# Nanobody mutations at the interface with RelE/StbE

The target is the bacterial mRNA interferase RelE/StbE.

Target sequence: MPFEILYHPDVKLYDLQNIDKKTREKIKNVIEKRLRVAPQHYGKPLRKTLKGYWKLRVGDYRVVFKISGDEIWILGIIHRKDVY

Starting nanobody, numbered sequentially rather than by an antibody scheme: QVQLQESGGGLVQAGGSLRLSCAASGSISSIDVMGWYRQAPGKEREFVAGISRGGDTDYADSVKGRFTISRDNAKNTVYLQMNSLKPEDTAVYYCAVQLRRISDVPLFDEDLFQYWGQGTQVTVSS

Backbone model:
Amino acid sequence: MPFEILYHPDVKLYDLQNIDKKTREKIKNVIEKRLRVAPQHYGKPLRKTLKGYWKLRVGDYRVVFKISGDEIWILGIIHRKDVY
Amino acid sequence: QVQLQESGGGLVQAGGSLRLSCAASGSISSIDVMGWYRQAPGKEREFVAGISRGGDTDYADSVKGRFTISRDNAKNTVYLQMNSLKPEDTAVYYCAVQLRRISDVPLFDEDLFQYWGQGTQVTVSS
Repeated sequence: MPFEILYHPDVKLYDLQNIDKKTREKIKNVIEKRLRVAPQHYGKPLRKTLKGYWKLRVGDYRVVFKISGDEIWILGIIHRKDVY
Repeated sequence: QVQLQESGGGLVQAGGSLRLSCAASGSISSIDVMGWYRQAPGKEREFVAGISRGGDTDYADSVKGRFTISRDNAKNTVYLQMNSLKPEDTAVYYCAVQLRRISDVPLFDEDLFQYWGQGTQVTVSS
């Protein structure tokens, strides 16, 4: 069974405000396409953290999510600034 | 939006001490997590220490007991007190911050730090 994707309200309130519509749609499509069926295949666990926190790379962004039963909570969409 | 300025680096003999500071400025409403990373030549950048607004801390095993992170929330400044320095501590030290917390506990993963300083060199001679 695919996972249910849920977005934490703070993602809409804080993270998405600085991302243009075209990029938001791209990120959403990758999240829905990959995480619904294989979150642990596409994601990587976060370092130095409790179990159940994961990250997914989408271009210059990192999507932070938590797996809870058959739900996936999107907790953050973070713009990663490369060192170069 | 946010600019980070490290200071306090330099040359010190083994066994000595240094205190690094990093002040954050710019369009700042709040800073949740502040941290220090380091990178020696030819090595990957590694976590050194992190601290949340509420005072929760974490350290790399290699620096526990020798380094202490602290912060001044009023000045948006983080400090790293480095004692009993070893030649292996030689690196460029980077300050980094996360603006908002995304979970009930602080997360110190490198990919979550949004803003980075340019680094300050610490050189420990034998």

All structures and outcomes here come from prediction, not measurement.

## CDR3 positions 111 and 112

The first mutant changes binder Asp111, which forms salt bridges with target Lys55, Arg62 and Arg80, to Ile. Set against the starting design, the initial baseline, it is a weaker predicted binder. The pose shifts, and Ile111 meets target Leu46, Lys55 and Arg80 without salt bridges, suggesting that this basic patch needs a negative charge.

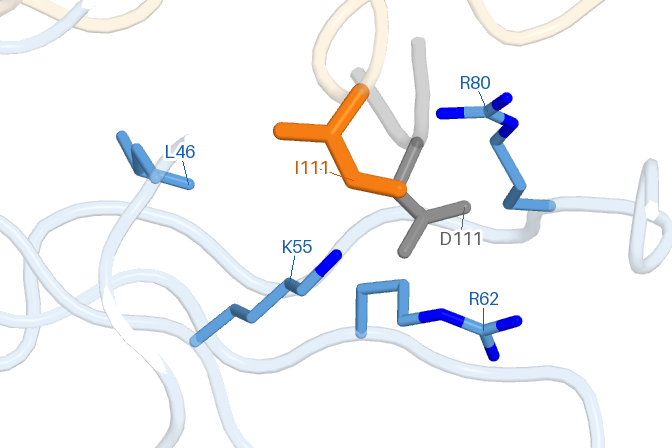
Asp111 to Ile near target Lys55, Arg62 and Arg80, with the old side chain gray, the new one orange and target residues blue. Dashes in these pictures mark polar contacts in a single prediction; only those that persist from model to model count as bonds in the text.

Leu112 to Asn replaces a side chain resting against target Ile78. According to the model, this likely diminishes binding. No reliable pose emerges, perhaps because a polar amide suits this hydrophobic surface poorly.

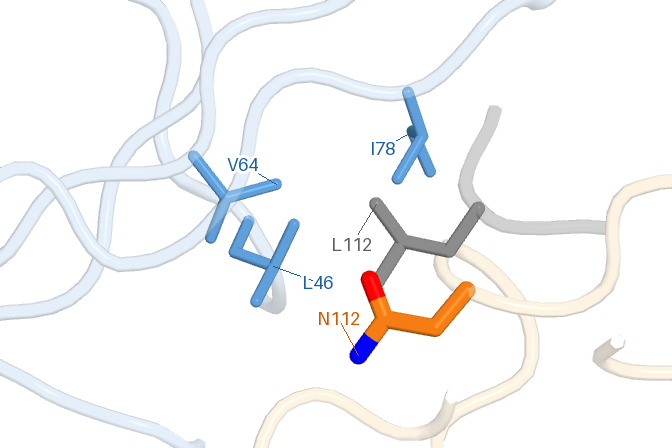
Leu112 to Asn, with target Leu46, Val64 and Ile78.

## CDR2 and the CDR3 loop

The next mutant combines Asp58 to Asn, Arg100 to Tyr, Ile102 to Ala and Val105 to Ser. The old residues contact, respectively, target Lys48; Asp10, Tyr14, Asp15 and Leu75; Val64; and Leu50. These mutations should weaken binding. The pose shifts and the salt bridges to target Lys48 and Asp15 disappear, a plausible cost, although no mutation is isolated.

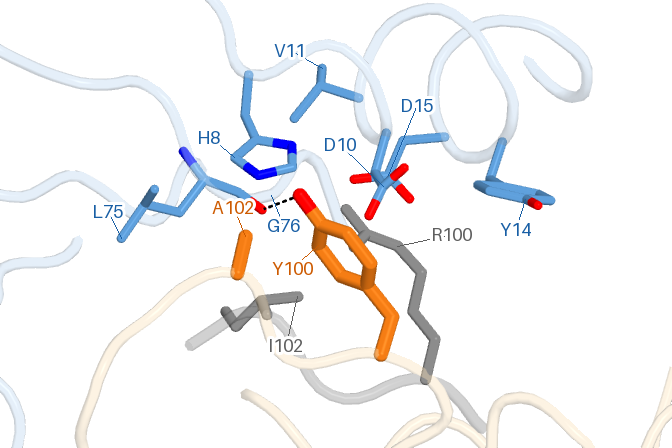
Arg100 to Tyr and Ile102 to Ala, with target His8, Asp10, Tyr14, Asp15 and Leu75.

Tyr59 to Leu and Val105 to Pro alter residues that graze target Lys48 and touch Leu50, respectively. The predicted effect on binding is about neutral. Leu59 makes no lasting contact and Pro105 lies against target Lys51, so neither old contact seems essential.

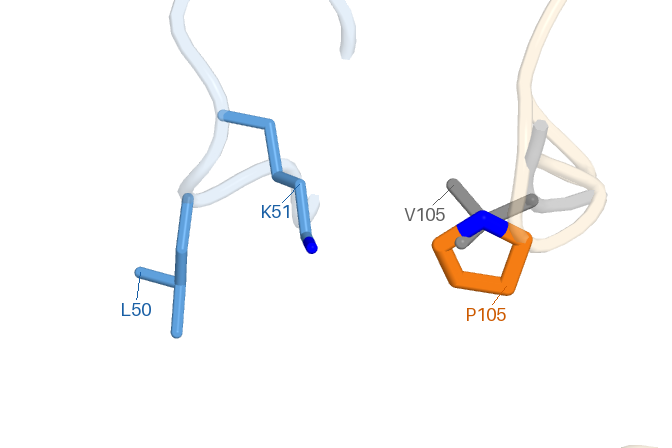
Val105 to Pro, with target Leu50 and Lys51.

Arg100 to Asn, Val105 to Ala, Asp111 to Gly and Leu112 to Val together alter contacts that include target Asp15, Leu50, Lys55 and Ile78, respectively. Against the baseline, this mutant is a far weaker predicted binder. The model cannot place it reliably, possibly because it lacks two charged anchors.

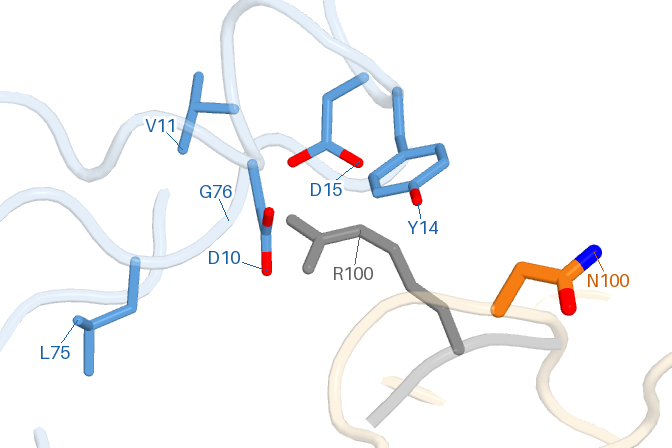
Arg100 to Asn, overlaid on the earlier pose, with target Asp10, Tyr14, Asp15 and Leu75.

Arg100 to Asn is then tested alone. The arginine lies against target Asp10 and Tyr14, pairs with Asp15 and hydrogen-bonds to the Leu75 backbone. The model indicates that the mutation likely diminishes binding. Asn100 holds no lasting contact, suggesting that the site needs arginine's reach and charge.

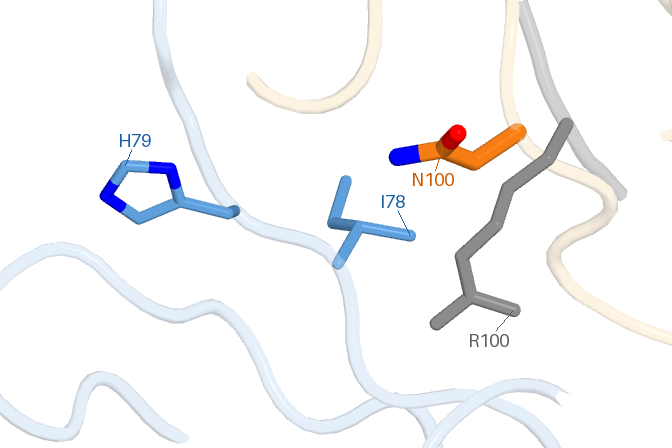
Arg100 to Asn, with the old binder overlaid on the new pose and target Ile78 and His79 drawn.

Val105 to Glu places an acid where the binder touches target Leu50. This should tighten binding, and the mutant becomes the baseline. Glu105 hydrogen-bonds to target Thr49 and lies along Lys51, so a carboxylate appears to suit this basic loop.

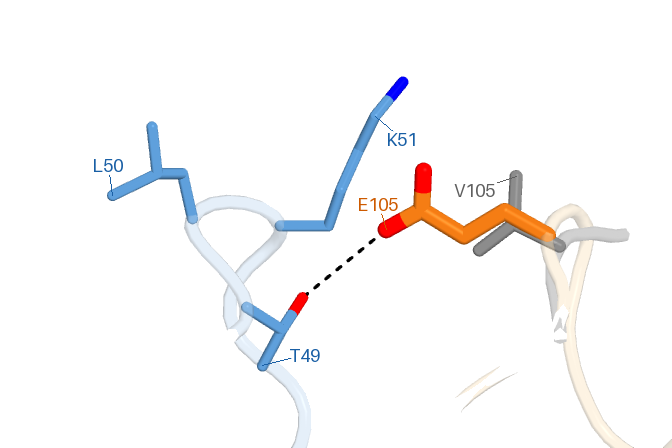
Val105 to Glu, with target Thr49, Leu50 and Lys51.

The following mutant carries Arg100 to Gln, Glu105 to Tyr, Asp109 to Ser and Gln114 to Ile, at positions whose partners include target Asp15, Thr49, Lys55 and Ile78, respectively. The predicted effect is strongly unfavorable. No dependable pose results, plausibly because several interface charges vanish at once.

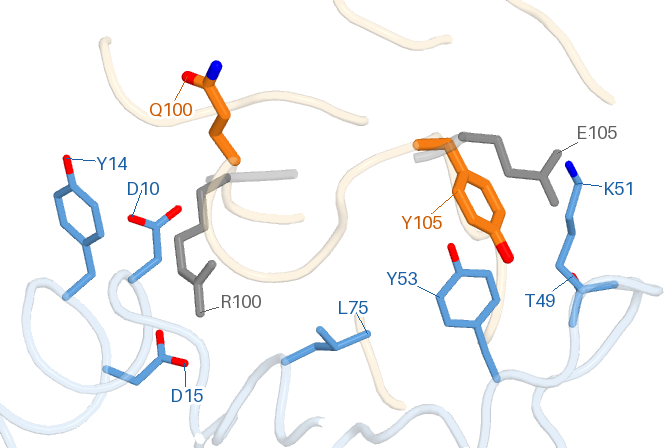
Arg100 to Gln and Glu105 to Tyr, overlaid on the earlier pose, with target Asp15, Thr49, Lys51 and Leu75.

Asp109 to Tyr replaces a residue that touches target Leu46, hydrogen-bonds to the Arg47 backbone and pairs with Lys55. Compared with the baseline, the mutant is a weaker predicted binder. Tyr109 retains only the Leu46 contact, and the shifted pose pulls binder Glu105 off its partners. The compact acid probably helps position the loop.

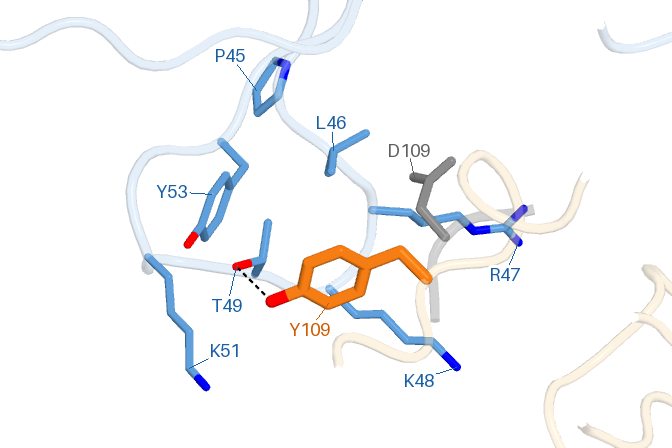
Asp109 to Tyr, with target Leu46, Arg47 and Lys48.

## Position 114, beside target Ile78

Gln114 to Glu adds a charge to a residue touching target Ile78. In the model this likely enhances binding, and it is carried forward. The Ile78 contact persists, while binder Asp58 gains a salt bridge with target Arg47. Local contacts do not explain the gain, though nearby target Arg80 and Lys81 may favor an acid.

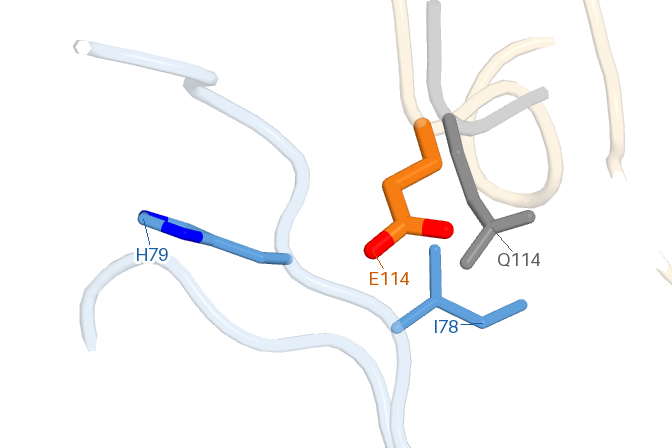
Gln114 to Glu, with target Ile78 and His79.

Glu114 to Tyr puts an aromatic ring at the same Ile78 contact. This should make binding much weaker. Tyr114 lies against target His79 and Lys81 instead, and binder Leu112 loses target Ile78. Both the added bulk and the lost charge may contribute.

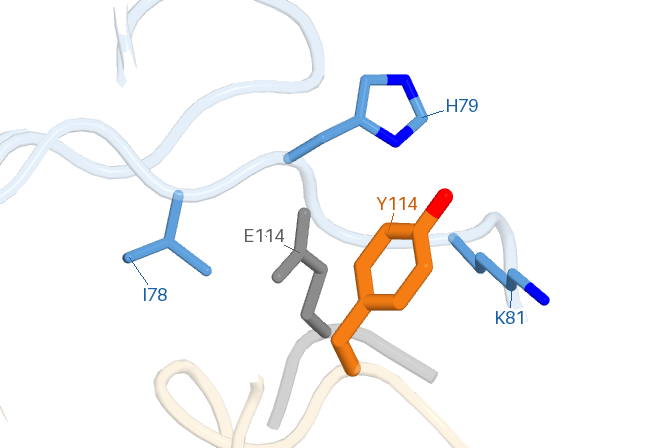
Glu114 to Tyr, with target Ile78, His79 and Lys81.

## The target surface from Leu46 to Tyr53

Asp56 to Ser, Ser103 to Leu, Asp104 to Glu and Leu107 to Asn are introduced together. Asp56 has no lasting contact, the other three meet target Tyr53, and Leu107 also touches Leu46 and Thr49. The predicted effect is favorable, and all four enter the baseline. Leu103 covers target Leu46 and Tyr53, Glu104 pairs with Lys51, and Asn107 hydrogen-bonds to the Arg47 backbone. Polar and nonpolar groups may now be better matched, but individual contributions are unresolved.

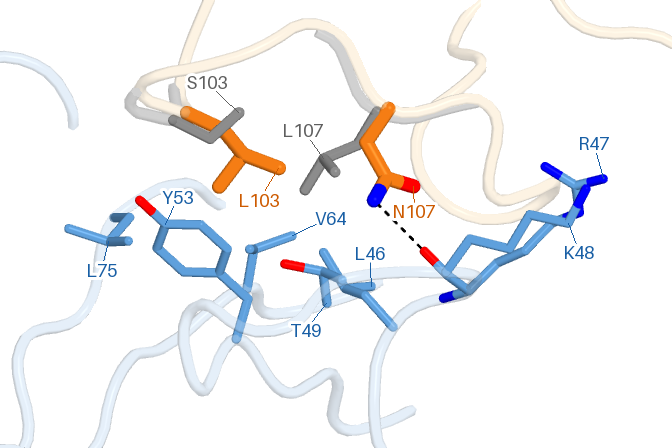
Leu107 to Asn and Ser103 to Leu, with target Leu46, Arg47, Thr49 and Tyr53.

Phe108 to Leu shrinks a residue that only brushes target Arg47. Set against the baseline, this mutant is a weaker predicted binder. Leu108 makes the same marginal contact, but binder Glu105 loses its salt bridge with target Lys51 and binder Leu112 leaves target Val64. The ring may support the loop's shape.

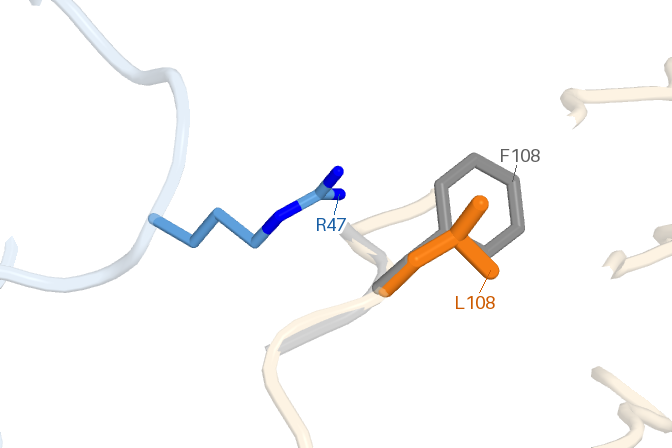
Phe108 to Leu, with target Arg47.

Leu103 to Ser, Glu104 to Asp, Glu105 to Val and Asn107 to Leu restore starting residues at contacts with target Leu46, Arg47, Lys51 and Tyr53. According to the model, this likely diminishes binding sharply. Contacts with target Leu50 and Tyr53 form, but apparently cannot replace the Lys51 salt bridges and the hydrogen bond from binder position 107 to target Arg47.

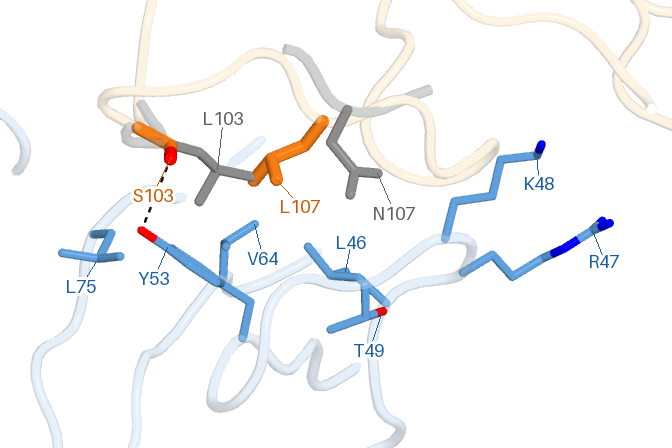
Asn107 to Leu and Leu103 to Ser, with target Leu46, Arg47 and Tyr53.

Glu104 to Asp alone shortens an acid paired with target Lys51. This should leave binding about the same, and the baseline keeps Glu. Asp104 retains the salt bridge and hydrogen-bonds to target Tyr53, so either acid seems adequate here.

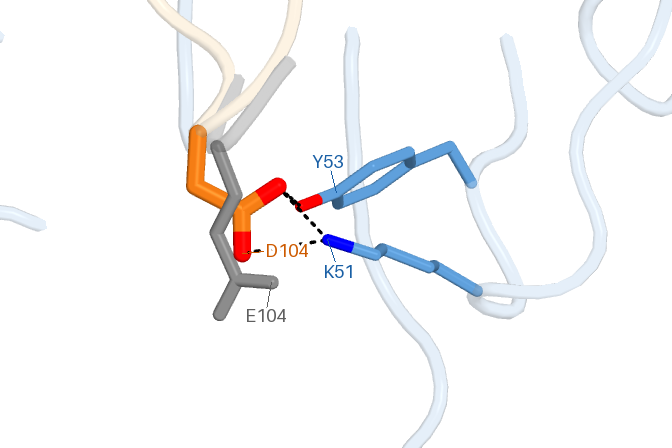
Glu104 to Asp, with target Lys51 and Tyr53.

## CDR1 and the length of CDR3

Val33 to Ala and Gln98 to Arg change two binder residues without lasting target contacts. The predicted effect is favorable, and the pair joins the baseline. Neither new residue engages the target, but binder Arg100 gains a salt bridge with target Asp10, and binder Glu104 makes backbone hydrogen bonds with target Lys51 and Tyr53. The effect is presumably indirect, through CDR3 conformation.

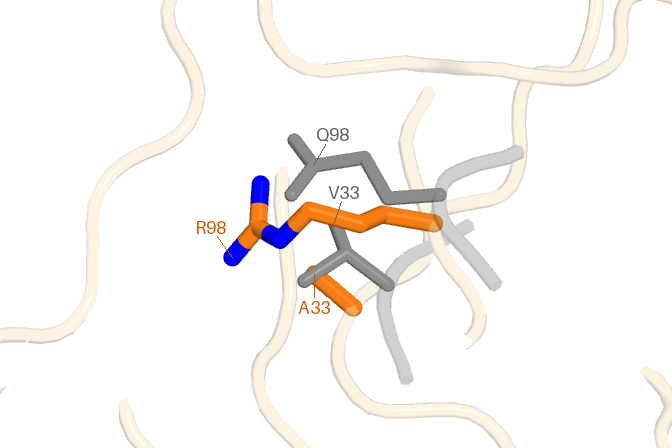
Val33 to Ala and Gln98 to Arg, with no target residue close enough to draw.

Leu103 to Tyr enlarges a side chain lying against target Tyr53. Relative to the baseline, the mutant is a far weaker predicted binder. Tyr103 also reaches target Leu46 and Leu75, but binder Glu104 loses its backbone hydrogen bonds, suggesting that the ring displaces the neighboring loop.

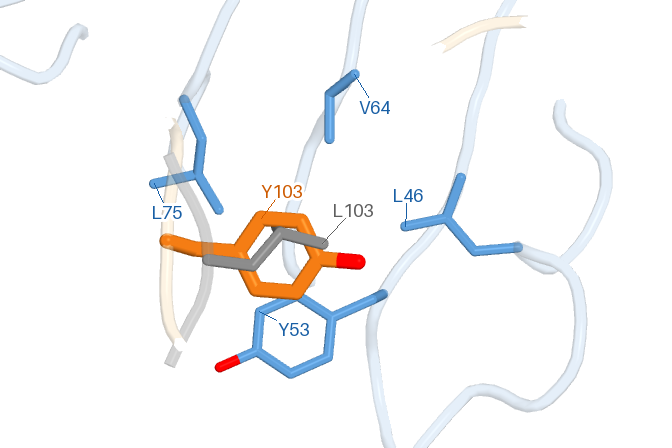
Leu103 to Tyr, with target Leu46, Tyr53, Val64 and Leu75.

Another mutant combines Ile102 to Trp, Asp111 to Arg, Leu112 to Trp and Tyr115 to Trp. The old residues meet, respectively, target Val64; Lys55 and Arg62; Leu46 and Val64; and, marginally, Lys81. The model indicates that binding likely falls steeply. It finds no trustworthy pose, consistent with crowding around target Val64 and repulsion from the basic patch.

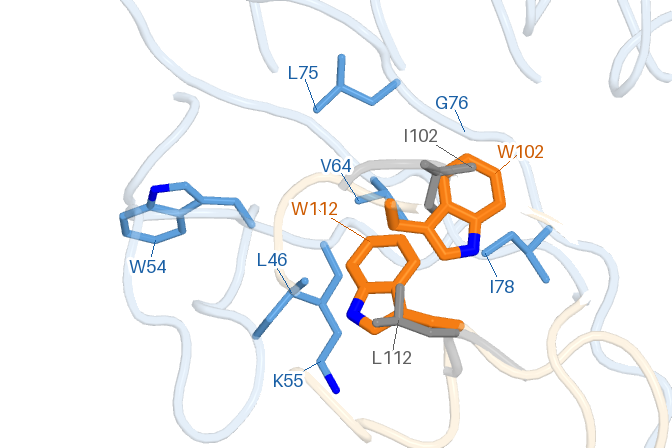
Ile102 to Trp and Leu112 to Trp, overlaid on the earlier pose, with target Leu46, Val64, Leu75 and Ile78.

Leu103 to Ala, Glu104 to Asp, Glu105 to Val and Glu114 to Gln are also tested together. The first three old residues engage the target between Thr49 and Tyr53, while Glu114 skims Ile78 and His79. These mutations should make binding much weaker. Ala103 and Asp104 still touch target Tyr53, but Val105 keeps none of the glutamate's hydrogen bonds to target Thr49, Leu50 and Lys51, probably one part of the loss.

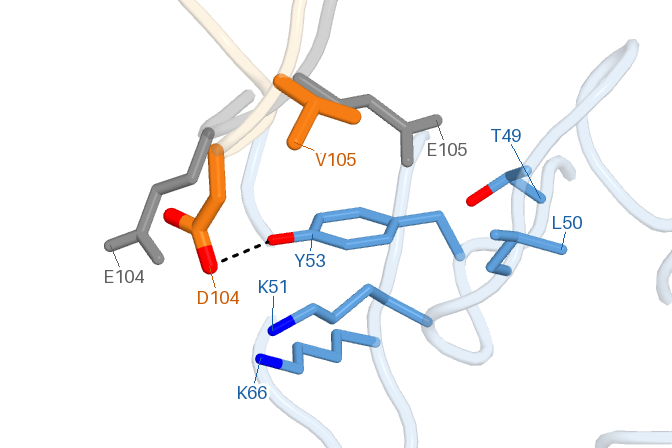
Glu105 to Val and Glu104 to Asp, with target Thr49, Leu50, Lys51 and Tyr53.

## The whole interface

The best design carries Val33 to Ala, Asp56 to Ser, Gln98 to Arg, Ser103 to Leu, Asp104 to Glu, Val105 to Glu, Leu107 to Asn and Gln114 to Glu. It is predicted to bind far better than the start, with a confidently modelled interface.

Final sequence: QVQLQESGGGLVQAGGSLRLSCAASGSISSIDAMGWYRQAPGKEREFVAGISRGGSTDYADSVKGRFTISRDNAKNTVYLQMNSLKPEDTAVYYCAVRLRRILEEPNFDEDLFEYWGQGTQVTVSS

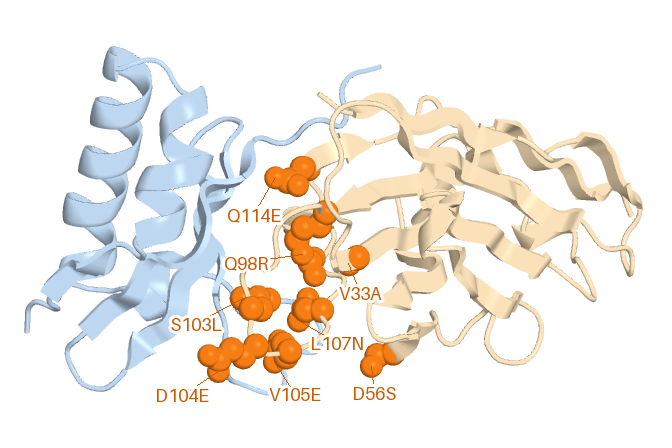
The final complex, with the target pale blue, the binder pale orange and side chains differing from the start as orange spheres.

The predictions favor a largely acidic CDR3 against this basic surface. Binder Asp109 and Asp111 pair with target Lys55, and Asp111 also with Arg62. Binder Glu105 hydrogen-bonds to the target's Thr49 to Lys51 loop, with either acid tolerated at binder position 104 and Glu preferred at 114. Binder Arg100 supplies the opposite charge for target Asp10 and Asp15. Binder Asp58 and Asn107 engage target Arg47, though neither is tested alone.

Between these polar contacts, the predictions favor medium-sized aliphatic side chains: binder Ile102, Leu103 and Leu112 against target Leu46, Tyr53 and Val64. Binder Phe108 and the Ala33 and Arg98 pair appear to help indirectly. The changes to avoid are removing the charge at binder position 100, 109 or 111, placing a polar residue such as Asn at 112, and putting a bulky ring such as Tyr at 103, 109 or 114.